# Designing a minibinder against Transfer Agent

The target is Transfer Agent from Alphaproteobacteria, possibly a single domain of it.

Target sequence: MMVNRQRGEVAATLNGREMRLCLTLGALAELEEALGADDLGQLVAKFSAGHMKTDELTAVIAAGLRGAGNDVSMDEVRKMQCEGGVGGMVKLAADLLAATFGTGADAA

Starting binder sequence: DPEFRRAVREAERLLREVERAIREGRRVGLDFSKDPYYDRFLVNAKFFRAAAKPYRKDPGNEGLLTFARLALRGMRNNLALLRAEIAAAA

A model of the two together, with the target as the first chain:
């Protein structure tokens, strides 16, 4: 599967399937809604401090999957097996954000 | 905080510049409703504001300032790509 990191796309293996993720504007709107009373600023602060909870990681991954066109719910993503477990989820969320900013996404 | 204030001013400038670029592109018949560079510009602008808001309550937080700088870089990069697209169509 081909991904374009310059457009903010990353790939991950979930339930043994290679899937694309991308944080689009619509995906962010869904992410903010899924976080309930928290806004994006609280999520950014938690990410910067290394304090994201598993449900928050799941919400980011689900938003990224839906942004790339995958028809999945947060509940479905919560049940998926990510390579590396929770540590793999952290790395995936970090990679998705890096691709979104266009940094760390260098071809090197 | 002079670095943070400069970053806020730059973000405001980039927002004005993207609005100007969109107006120019529309004059030559372009439609940006599904444009990926405009979408990603707006995504990065949203992340900039998301970092800036808590930074005001916790000045000197290096993690939040780094996050804001990365988002600002994303705004600059996508505006440049959007402008190149418009220039090619003109």
């Amino acid at each position: 599967m081909m991904v374009n990191r310059q457009r903010g796309e990353v790939a991950a293996t979930l339930n043994g399937r290679e899937m694309r993720l991308c944080l689009t504007l619509g995906a962010l709107a869904e992410l903010e809604e899924a976080l309930g009373a928290d806004d994006l600023g609280q999520l950014v602060a938690k990410f910067s401090a290394g304090h994201m909870k598993t449900d928050e990681l799941t919400a980011v991954i689900a938003a990224g999957l839906r942004g790339a066109g995958n028809d999945v719910s947060m509940d479905e993503v919560r049940k998926m097996q990510c390579e590396g477990g929770v540590g793999g989820m952290v790395k995936l969320a970090a990679d998705l954000l890096a691709a979104t900013f266009g940094t760390g996404a260098d071809a090197a | 905080d002079p670095e943070f204030r400069r970053a806020v001013r730059e973000a405001e400038r980039l927002l004005r510049e993207v609005e100007r670029a969109i107006r120019e592109g529309r004059r030559v018949g372009l439609d940006f409703s599904k444009d990926p560079y405009y979408d990603r510009f707006l995504v990065n602008a949203k992340f900039f504001r998301a970092a800036a808001k808590p930074y005001r309550k916790d000045p000197g937080n290096e993690g939040l300032l780094t996050f804001a700088r990365l988002a600002l870089r994303g705004m600059r990069n996508n505006l440049a790509l959007l402008r190149a697209e418009i220039a090619a169509a003109a």

Every structure and binding outcome here is computed, and none comes from a measurement.

## The central face of the binder's helices 2 and 3

Problem: How does the starting binder respond to V43E, A51S and F67Y together?

Solution: The calculation strongly disfavors this variant and cannot place it reliably on the target. Binder V43 originally lies against target T24, L25 and L28, and binder F67 against target V44, F47 and F101, while binder A51 only grazes target V44. Polar groups probably suit these greasy surfaces badly, though no substitution can be singled out.

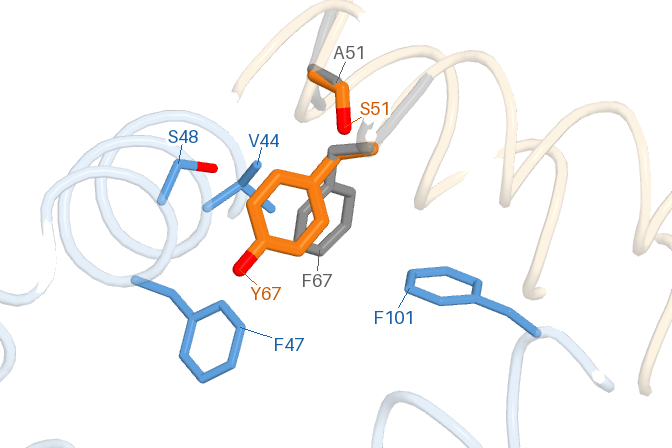
F67Y and A51S, overlaid on the earlier pose near target V44, F47, S48 and F101, with old side chains gray, new ones orange and target residues blue. In every panel, a dashed line is a polar contact in that particular model; some don't hold up in repeat predictions, and the text doesn't count them.

Problem: What does A71E do on its own?

Solution: It is predicted to be strongly deleterious. The binder's alanine rests against target F101, and with glutamate no dependable binding arrangement emerges. A longer, charged side chain is likely hard to accommodate beside that aromatic ring.

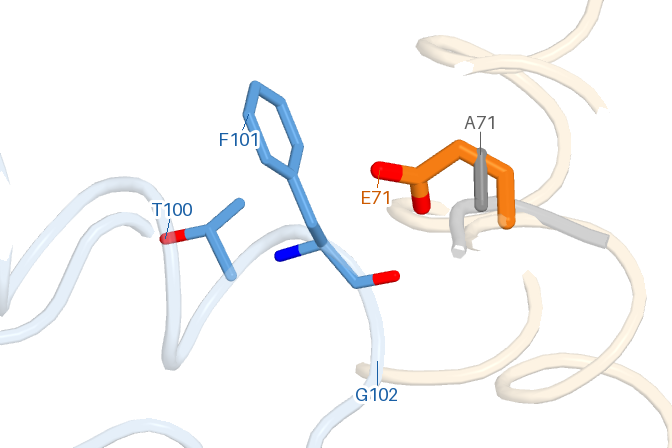
A71E beside target T100, F101 and G102.

Problem: How does R73K compare with the running best?

Solution: The substitution is predicted to be neutral and is not kept. Binder R73 touches target T103, whereas lysine keeps the positive charge but finds no lasting partner. That contact appears to contribute little.

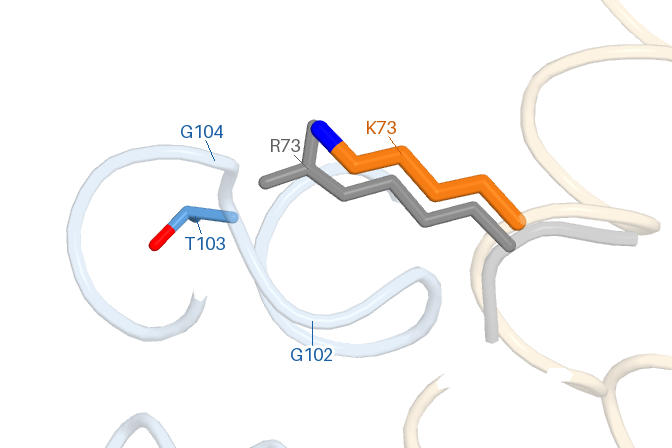
R73K near target G102, T103 and G104.

Problem: What follows from combining K46F, F47Y and A51E?

Solution: The result is a far poorer predicted binder, with no trustworthy docked structure. Binder K46 had leaned on target L28 and formed a salt bridge with target E32, which phenylalanine cannot do. Binder F47 had sat among target L23, L28, V44, L97, T100 and F101, where a hydroxyl could be costly to bury. The added charge at binder position 51, near target V44, may also contribute.

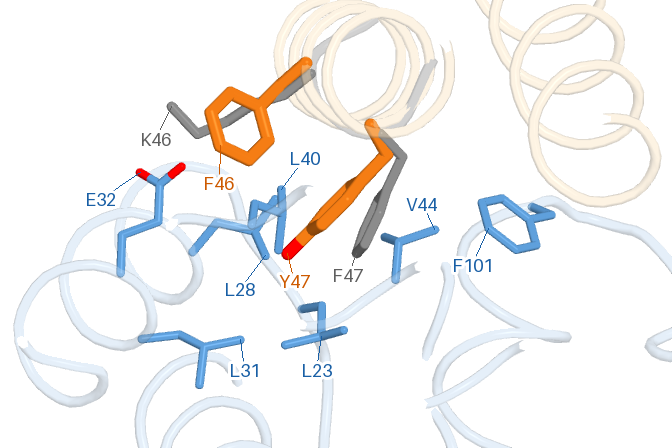
F47Y and K46F, overlaid on the earlier pose among target L23, L28, E32, L40, V44 and F101.

Problem: How do V43I, A50S and A71H fare together?

Solution: They are strongly disfavored by the calculation, which leaves the binding mode uncertain. Binder V43 had met target T24, L25 and L28, and binder A50 and A71 had touched target L40 and F101, respectively. Each replacement is larger and two are more polar, so crowding or buried polarity could be responsible.

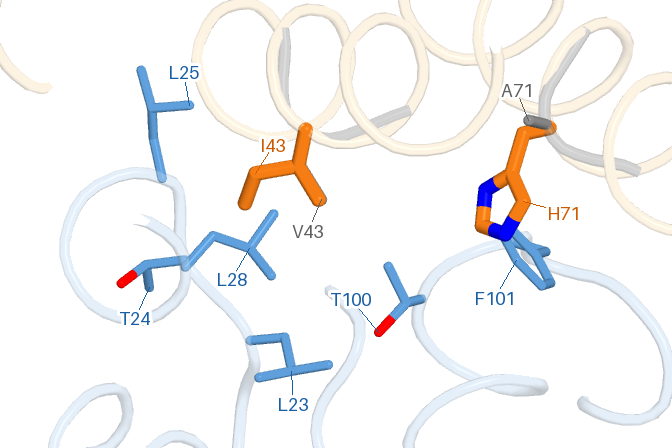
V43I and A71H, overlaid on the earlier pose near target L25, L28, T100 and F101.

Problem: What if the same binder positions receive V43I, A50L and A71I?

Solution: This variant is also a much poorer predicted binder, again without a reliable placement. All the replacements are hydrophobic, so polarity cannot explain it. Extra bulk facing target L25, L28, L40 and F101 may hold the helices away from the surface.

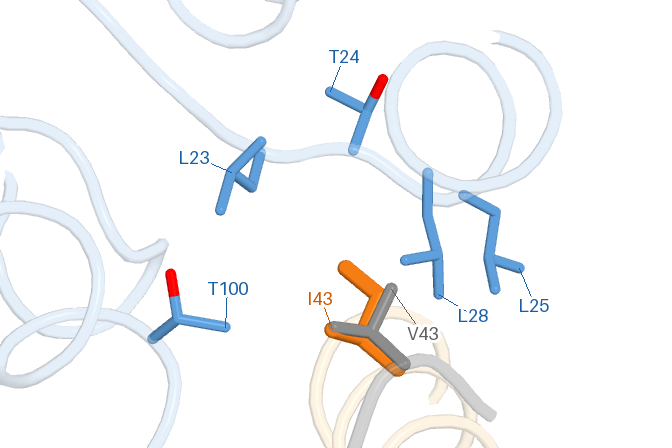
V43I near target L23, T24, L25, L28 and T100.

## The rim and its neighbors

Problem: What is the effect of R40W, L70P and L81M?

Solution: The combination is predicted to be highly deleterious, and no credible complex results. Binder R40 had hydrogen-bonded to the backbone of target Q6, A99 and T100, a network tryptophan is unlikely to reproduce. Proline may distort helix 3 where binder L70 met target F101 and T103. Binder L81 had only brushed target Q6.

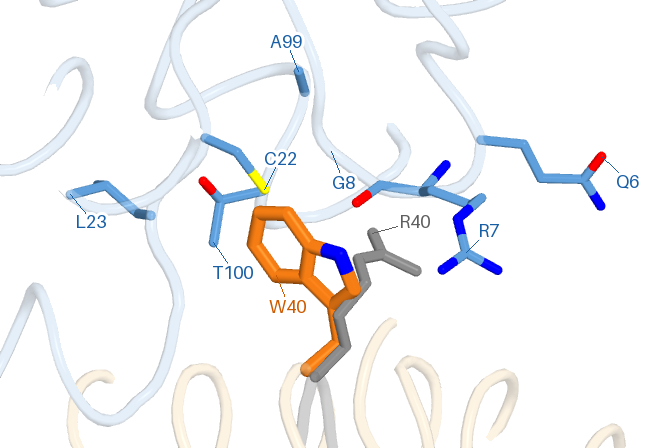
R40W, overlaid on the earlier pose near target Q6, R7, G8, A99 and T100.

Problem: What is the effect of K34L, P54E and L81R?

Solution: The calculation favors this variant, and it becomes the running best with all three substitutions carried forward. Binder R81 rests against target Q6, which leucine scarcely reached, and binder Y37 gains contact with target R7. Binder E54 still touches target G41, despite lying near the like charge of target D39. The binder's loop position 34 has no persistent target contact either way. A closer fit around target Q6 and R7 may help, as may removing a proline from helix 2, but the credit cannot be divided.

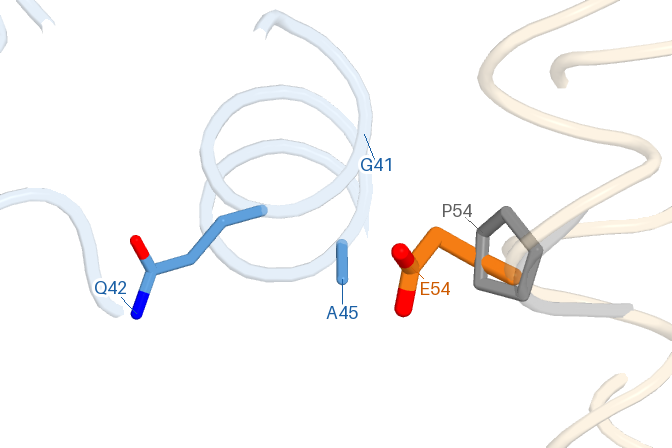
P54E near target G41, Q42 and A45.

Problem: Starting from this running best, what do A50E, E54R and R81K do?

Solution: They give a poorer predicted binder. Binder R54 removes the like-charge pairing with target D39 and touches target G41 and Q42. Binder E50 keeps contact with target L40 and hydrogen-bonds to the backbone of target G41, but it sits near the negative target E32. Binder K81 merely skims target Q6 and D106. The new repulsion and the looser hold on Q6 may outweigh the gains.

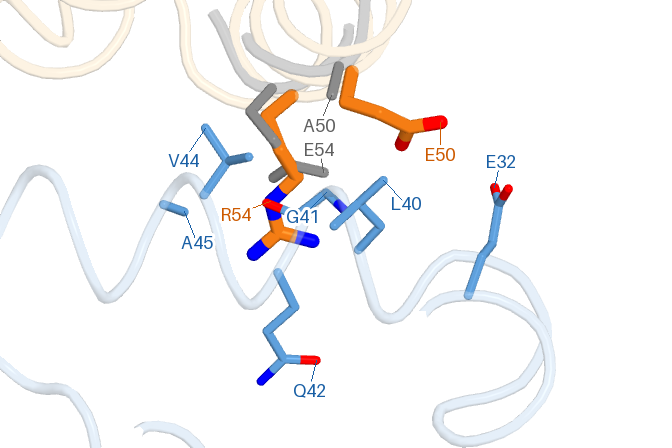
A50E and E54R near target E32, L40, G41 and Q42.

## Around target T100 and F101

Problem: How does the running best respond to R73Q?

Solution: The predicted effect is neutral, and arginine stays. In this design, binder R73 only brushes target F101 and T103, and glutamine brushes just F101. Binder F47 also loses contact with target F101, at no evident cost. As with lysine, position 73 seems tolerant, even to losing its charge.

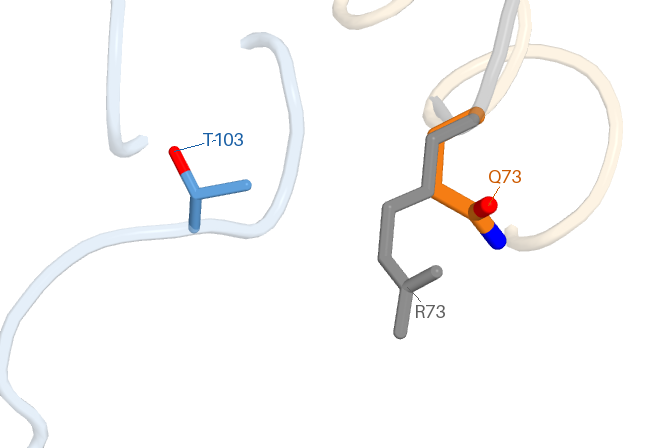
R73Q near target T103.

Problem: What happens with A71I alone?

Solution: It is disfavored by the calculation. Isoleucine still touches target F101, but binder L70 shifts from target F101 to T103, and binder L64 loses target A45. The larger side chain seems to nudge helix 3 out of place. Together with A71E, this suggests that there is little spare room here.

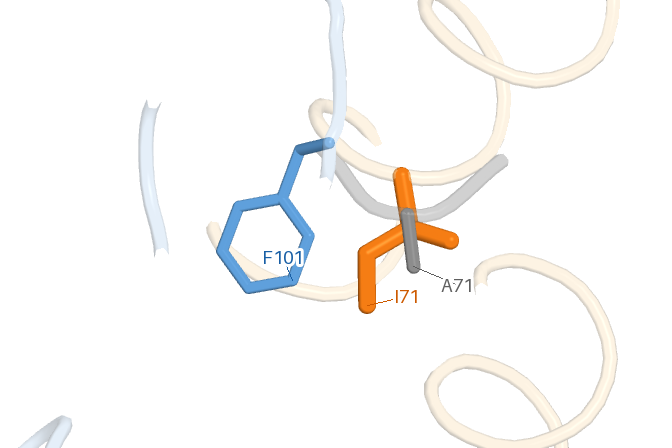
A71I beside target F101.

Problem: How do V43A, L70F and N77Q compare with the running best?

Solution: They are predicted to be strongly deleterious. Binder V43 had fitted against target T24 and L25, whereas alanine only skims the surrounding residues, and binder F47 loses target L23. Binder position 70 stays against target F101, and position 77 remains in marginal contact with it. An underfilled space at 43 is a plausible cause, though it is not tested separately.

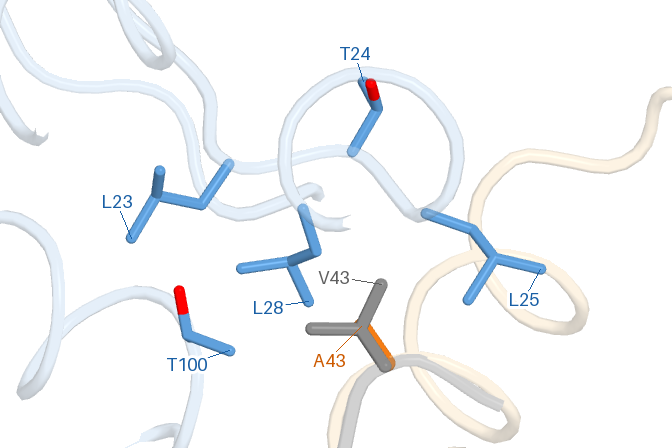
V43A among target L23, T24, L25, L28 and T100.

Problem: What does N44S do on its own?

Solution: It is predicted to be beneficial and joins the running best. Serine keeps the contact with target F101 but gives up asparagine's hydrogen bond to the backbone of target T100. Binder R40 and V43 now reach target T100, and binder F67 reaches target L97, while binder R40 loses side-on contact with target R7 and binder F47 loses target T100. The smaller side chain may let its neighbors settle closer, repaying the lost bond.

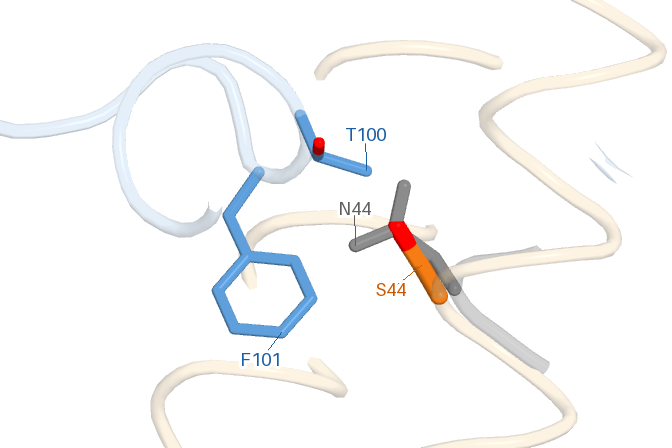
N44S beside target T100 and F101.

Problem: With S44 in place, what is the effect of R40Y?

Solution: The variant is a far poorer predicted binder. Tyrosine retains arginine's hydrogen bond to the backbone of target R7 and lies against target R7, G8 and T24, but it leaves target T100. Binder P36 loses target R7, while binder Y37 gains a hydrogen bond to the backbone of target Q6. These exchanges do not readily explain so large a drop. Arginine's flexibility or charge may matter, which would also fit the variant containing R40W.

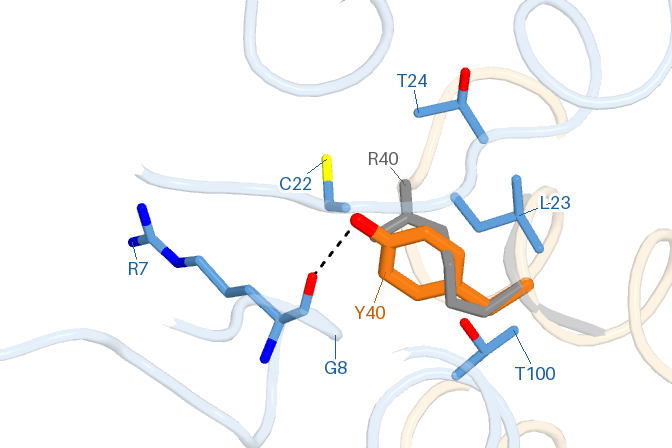
R40Y near target R7, G8, T24 and T100.

Problem: How do S44V, F67L and A71F fare together?

Solution: The calculation strongly disfavors them. Binder V44 leaves target F101 and only grazes target T100. Binder L67 touches target F47 and S48, giving up phenylalanine's contacts with target V44, L97 and F101. Binder F71 still meets target F101, but binder N77 and N78 lose their hydrogen bonds to the backbone of target F101 and T100. Added bulk at 44 and 71, with less at 67, probably unseats helix 3.

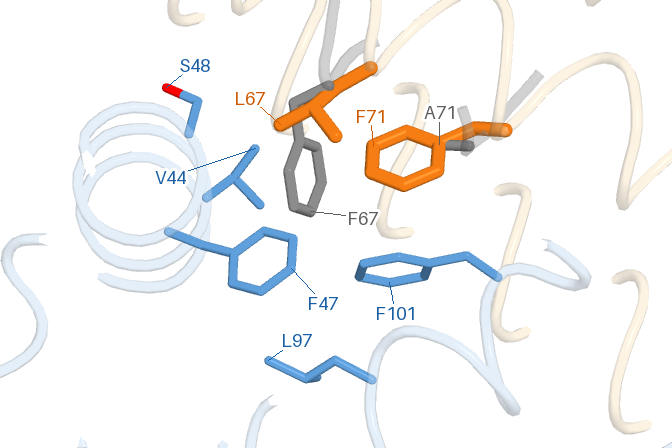
F67L and A71F among target V44, F47, S48, L97 and F101.

## Along helix 2 and across to position 67

Problem: What follows from K46A, A51L and E54D?

Solution: This set is predicted to be highly deleterious, and the binder's position becomes uncertain. Alanine cannot keep binder K46's salt bridge with target E32 and is unlikely to reach target L28. Leucine adds bulk near target V44, and aspartate preserves a negative charge at a position near target D39. Losing the salt bridge may matter, but neither variant that removes it does so alone.

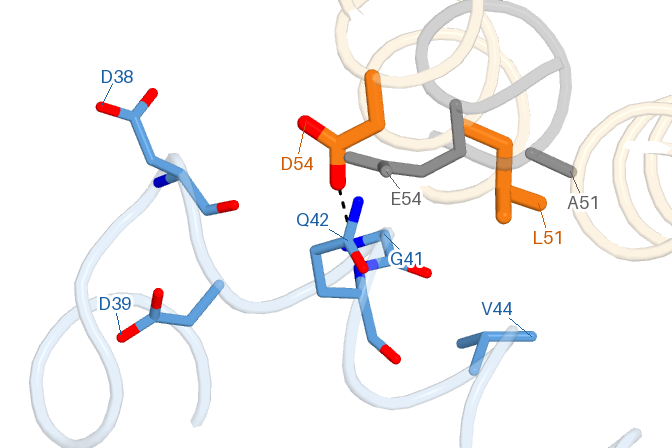
E54D and A51L near target D39, G41, Q42 and V44.

Problem: What follows from P36Q, D39N and F67Y?

Solution: They make a much poorer predicted binder. Binder Q36 still touches target R7. Binder D39 had rested on target T24 and L25 and hydrogen-bonded to the L25 backbone, whereas asparagine hardly reaches L25. Binder Y67 keeps target V44 and F47 but loses target L97 and F101. Binder Y37 and R81 also lose target Q6, and binder E85 loses its salt bridge with target R7. Both the rim and the hydrophobic center appear to loosen.

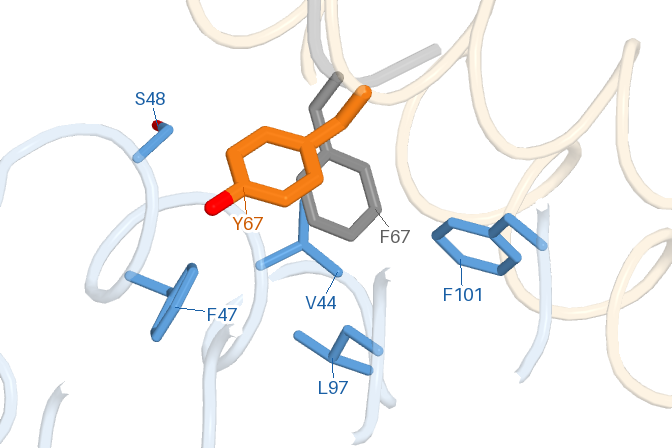
F67Y among target V44, F47, S48, L97 and F101.

Problem: How does the running best respond to Y37L, F47L and A51V?

Solution: The variant is strongly disfavored by the calculation. Binder L37 drops tyrosine's contacts with target Q6 and R7. Binder L47 touches target L28, L40, T100 and F101 but misses target L23, V44 and L97, and binder D39 loses its close fit with target T24 and L25. Binder V51 gains target V44 and F101, which apparently cannot make up for the lost aromatic contacts.

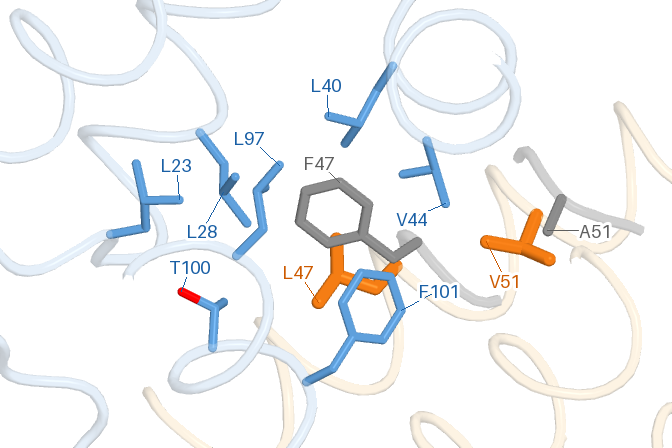
F47L and A51V among target L23, L28, L40, V44, L97 and F101.

Problem: What do S44P, F47W and F67I do together?

Solution: Their predicted effect is strongly deleterious. Binder P44 scarcely reaches target F101 and may bend helix 2. Binder W47 keeps most of phenylalanine's neighbors but loses target L23, while binder I67 touches target V44 and S48 and loses target F47, L97 and F101. Binder P36 and Y37 pull away from target R7, which now has the like charge of binder R40 nearby. The results suggest that shape matters as much as hydrophobicity, although the individual effects are unresolved.

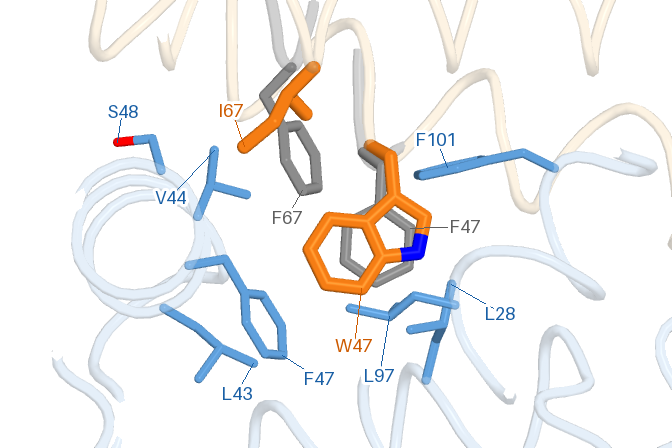
F47W and F67I among target L28, V44, F47, L97 and F101.

## What this target wants

The overall best design carries K34L, N44S, P54E and L81R. It is a far better predicted binder than the start, and its interface is modelled with confidence.

Final binder sequence: DPEFRRAVREAERLLREVERAIREGRRVGLDFSLDPYYDRFLVSAKFFRAAAKEYRKDPGNEGLLTFARLALRGMRNNLARLRAEIAAAA

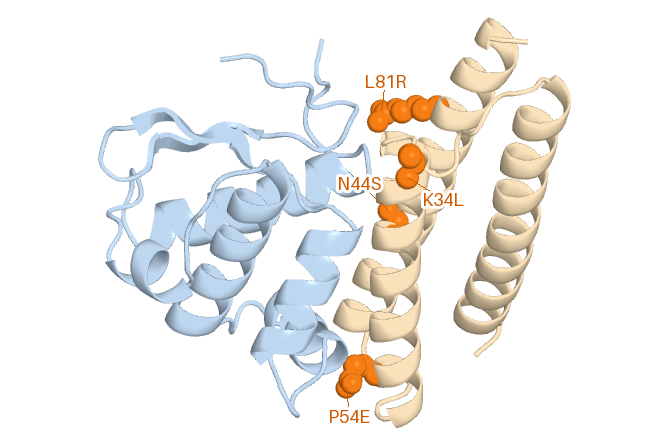
The whole final complex, with the target pale blue, the binder pale orange and the side chains that differ from the start as orange spheres.

The predictions favor a closely fitted hydrophobic center. Binder F47 sits among target L23, L28, L40, V44, L97 and F101, binder F67 meets target V44, F47, L97 and F101, and binder V43 and L42 cover target L25. Every variant altering 43, 47 or 67 is disfavored, although each also carries other substitutions. Near target F101, single substitutions support small side chains: serine at binder position 44 and alanine at 71. Alanine also appears suitable at binder positions 50 and 51, on weaker evidence.

Around this center, the predictions favor polar anchors. Binder D39 bonds to the backbone of target L25, binder R40 to that of target R7, and binder N77 and N78 to the stretch from target T100 to G102. Binder K46, K53 and E85 form salt bridges with target E32, D39 and R7, respectively, while binder Y37 and R81 lie against target Q6. Binder position 73 tolerates lysine or glutamine.

The changes the predictions argue against are bulk or charge at binder position 71 and an aromatic ring at 40. Less certainly, they also discourage polar groups in the hydrophobic center, reshaping either central phenylalanine, and placing proline within the contacting helices.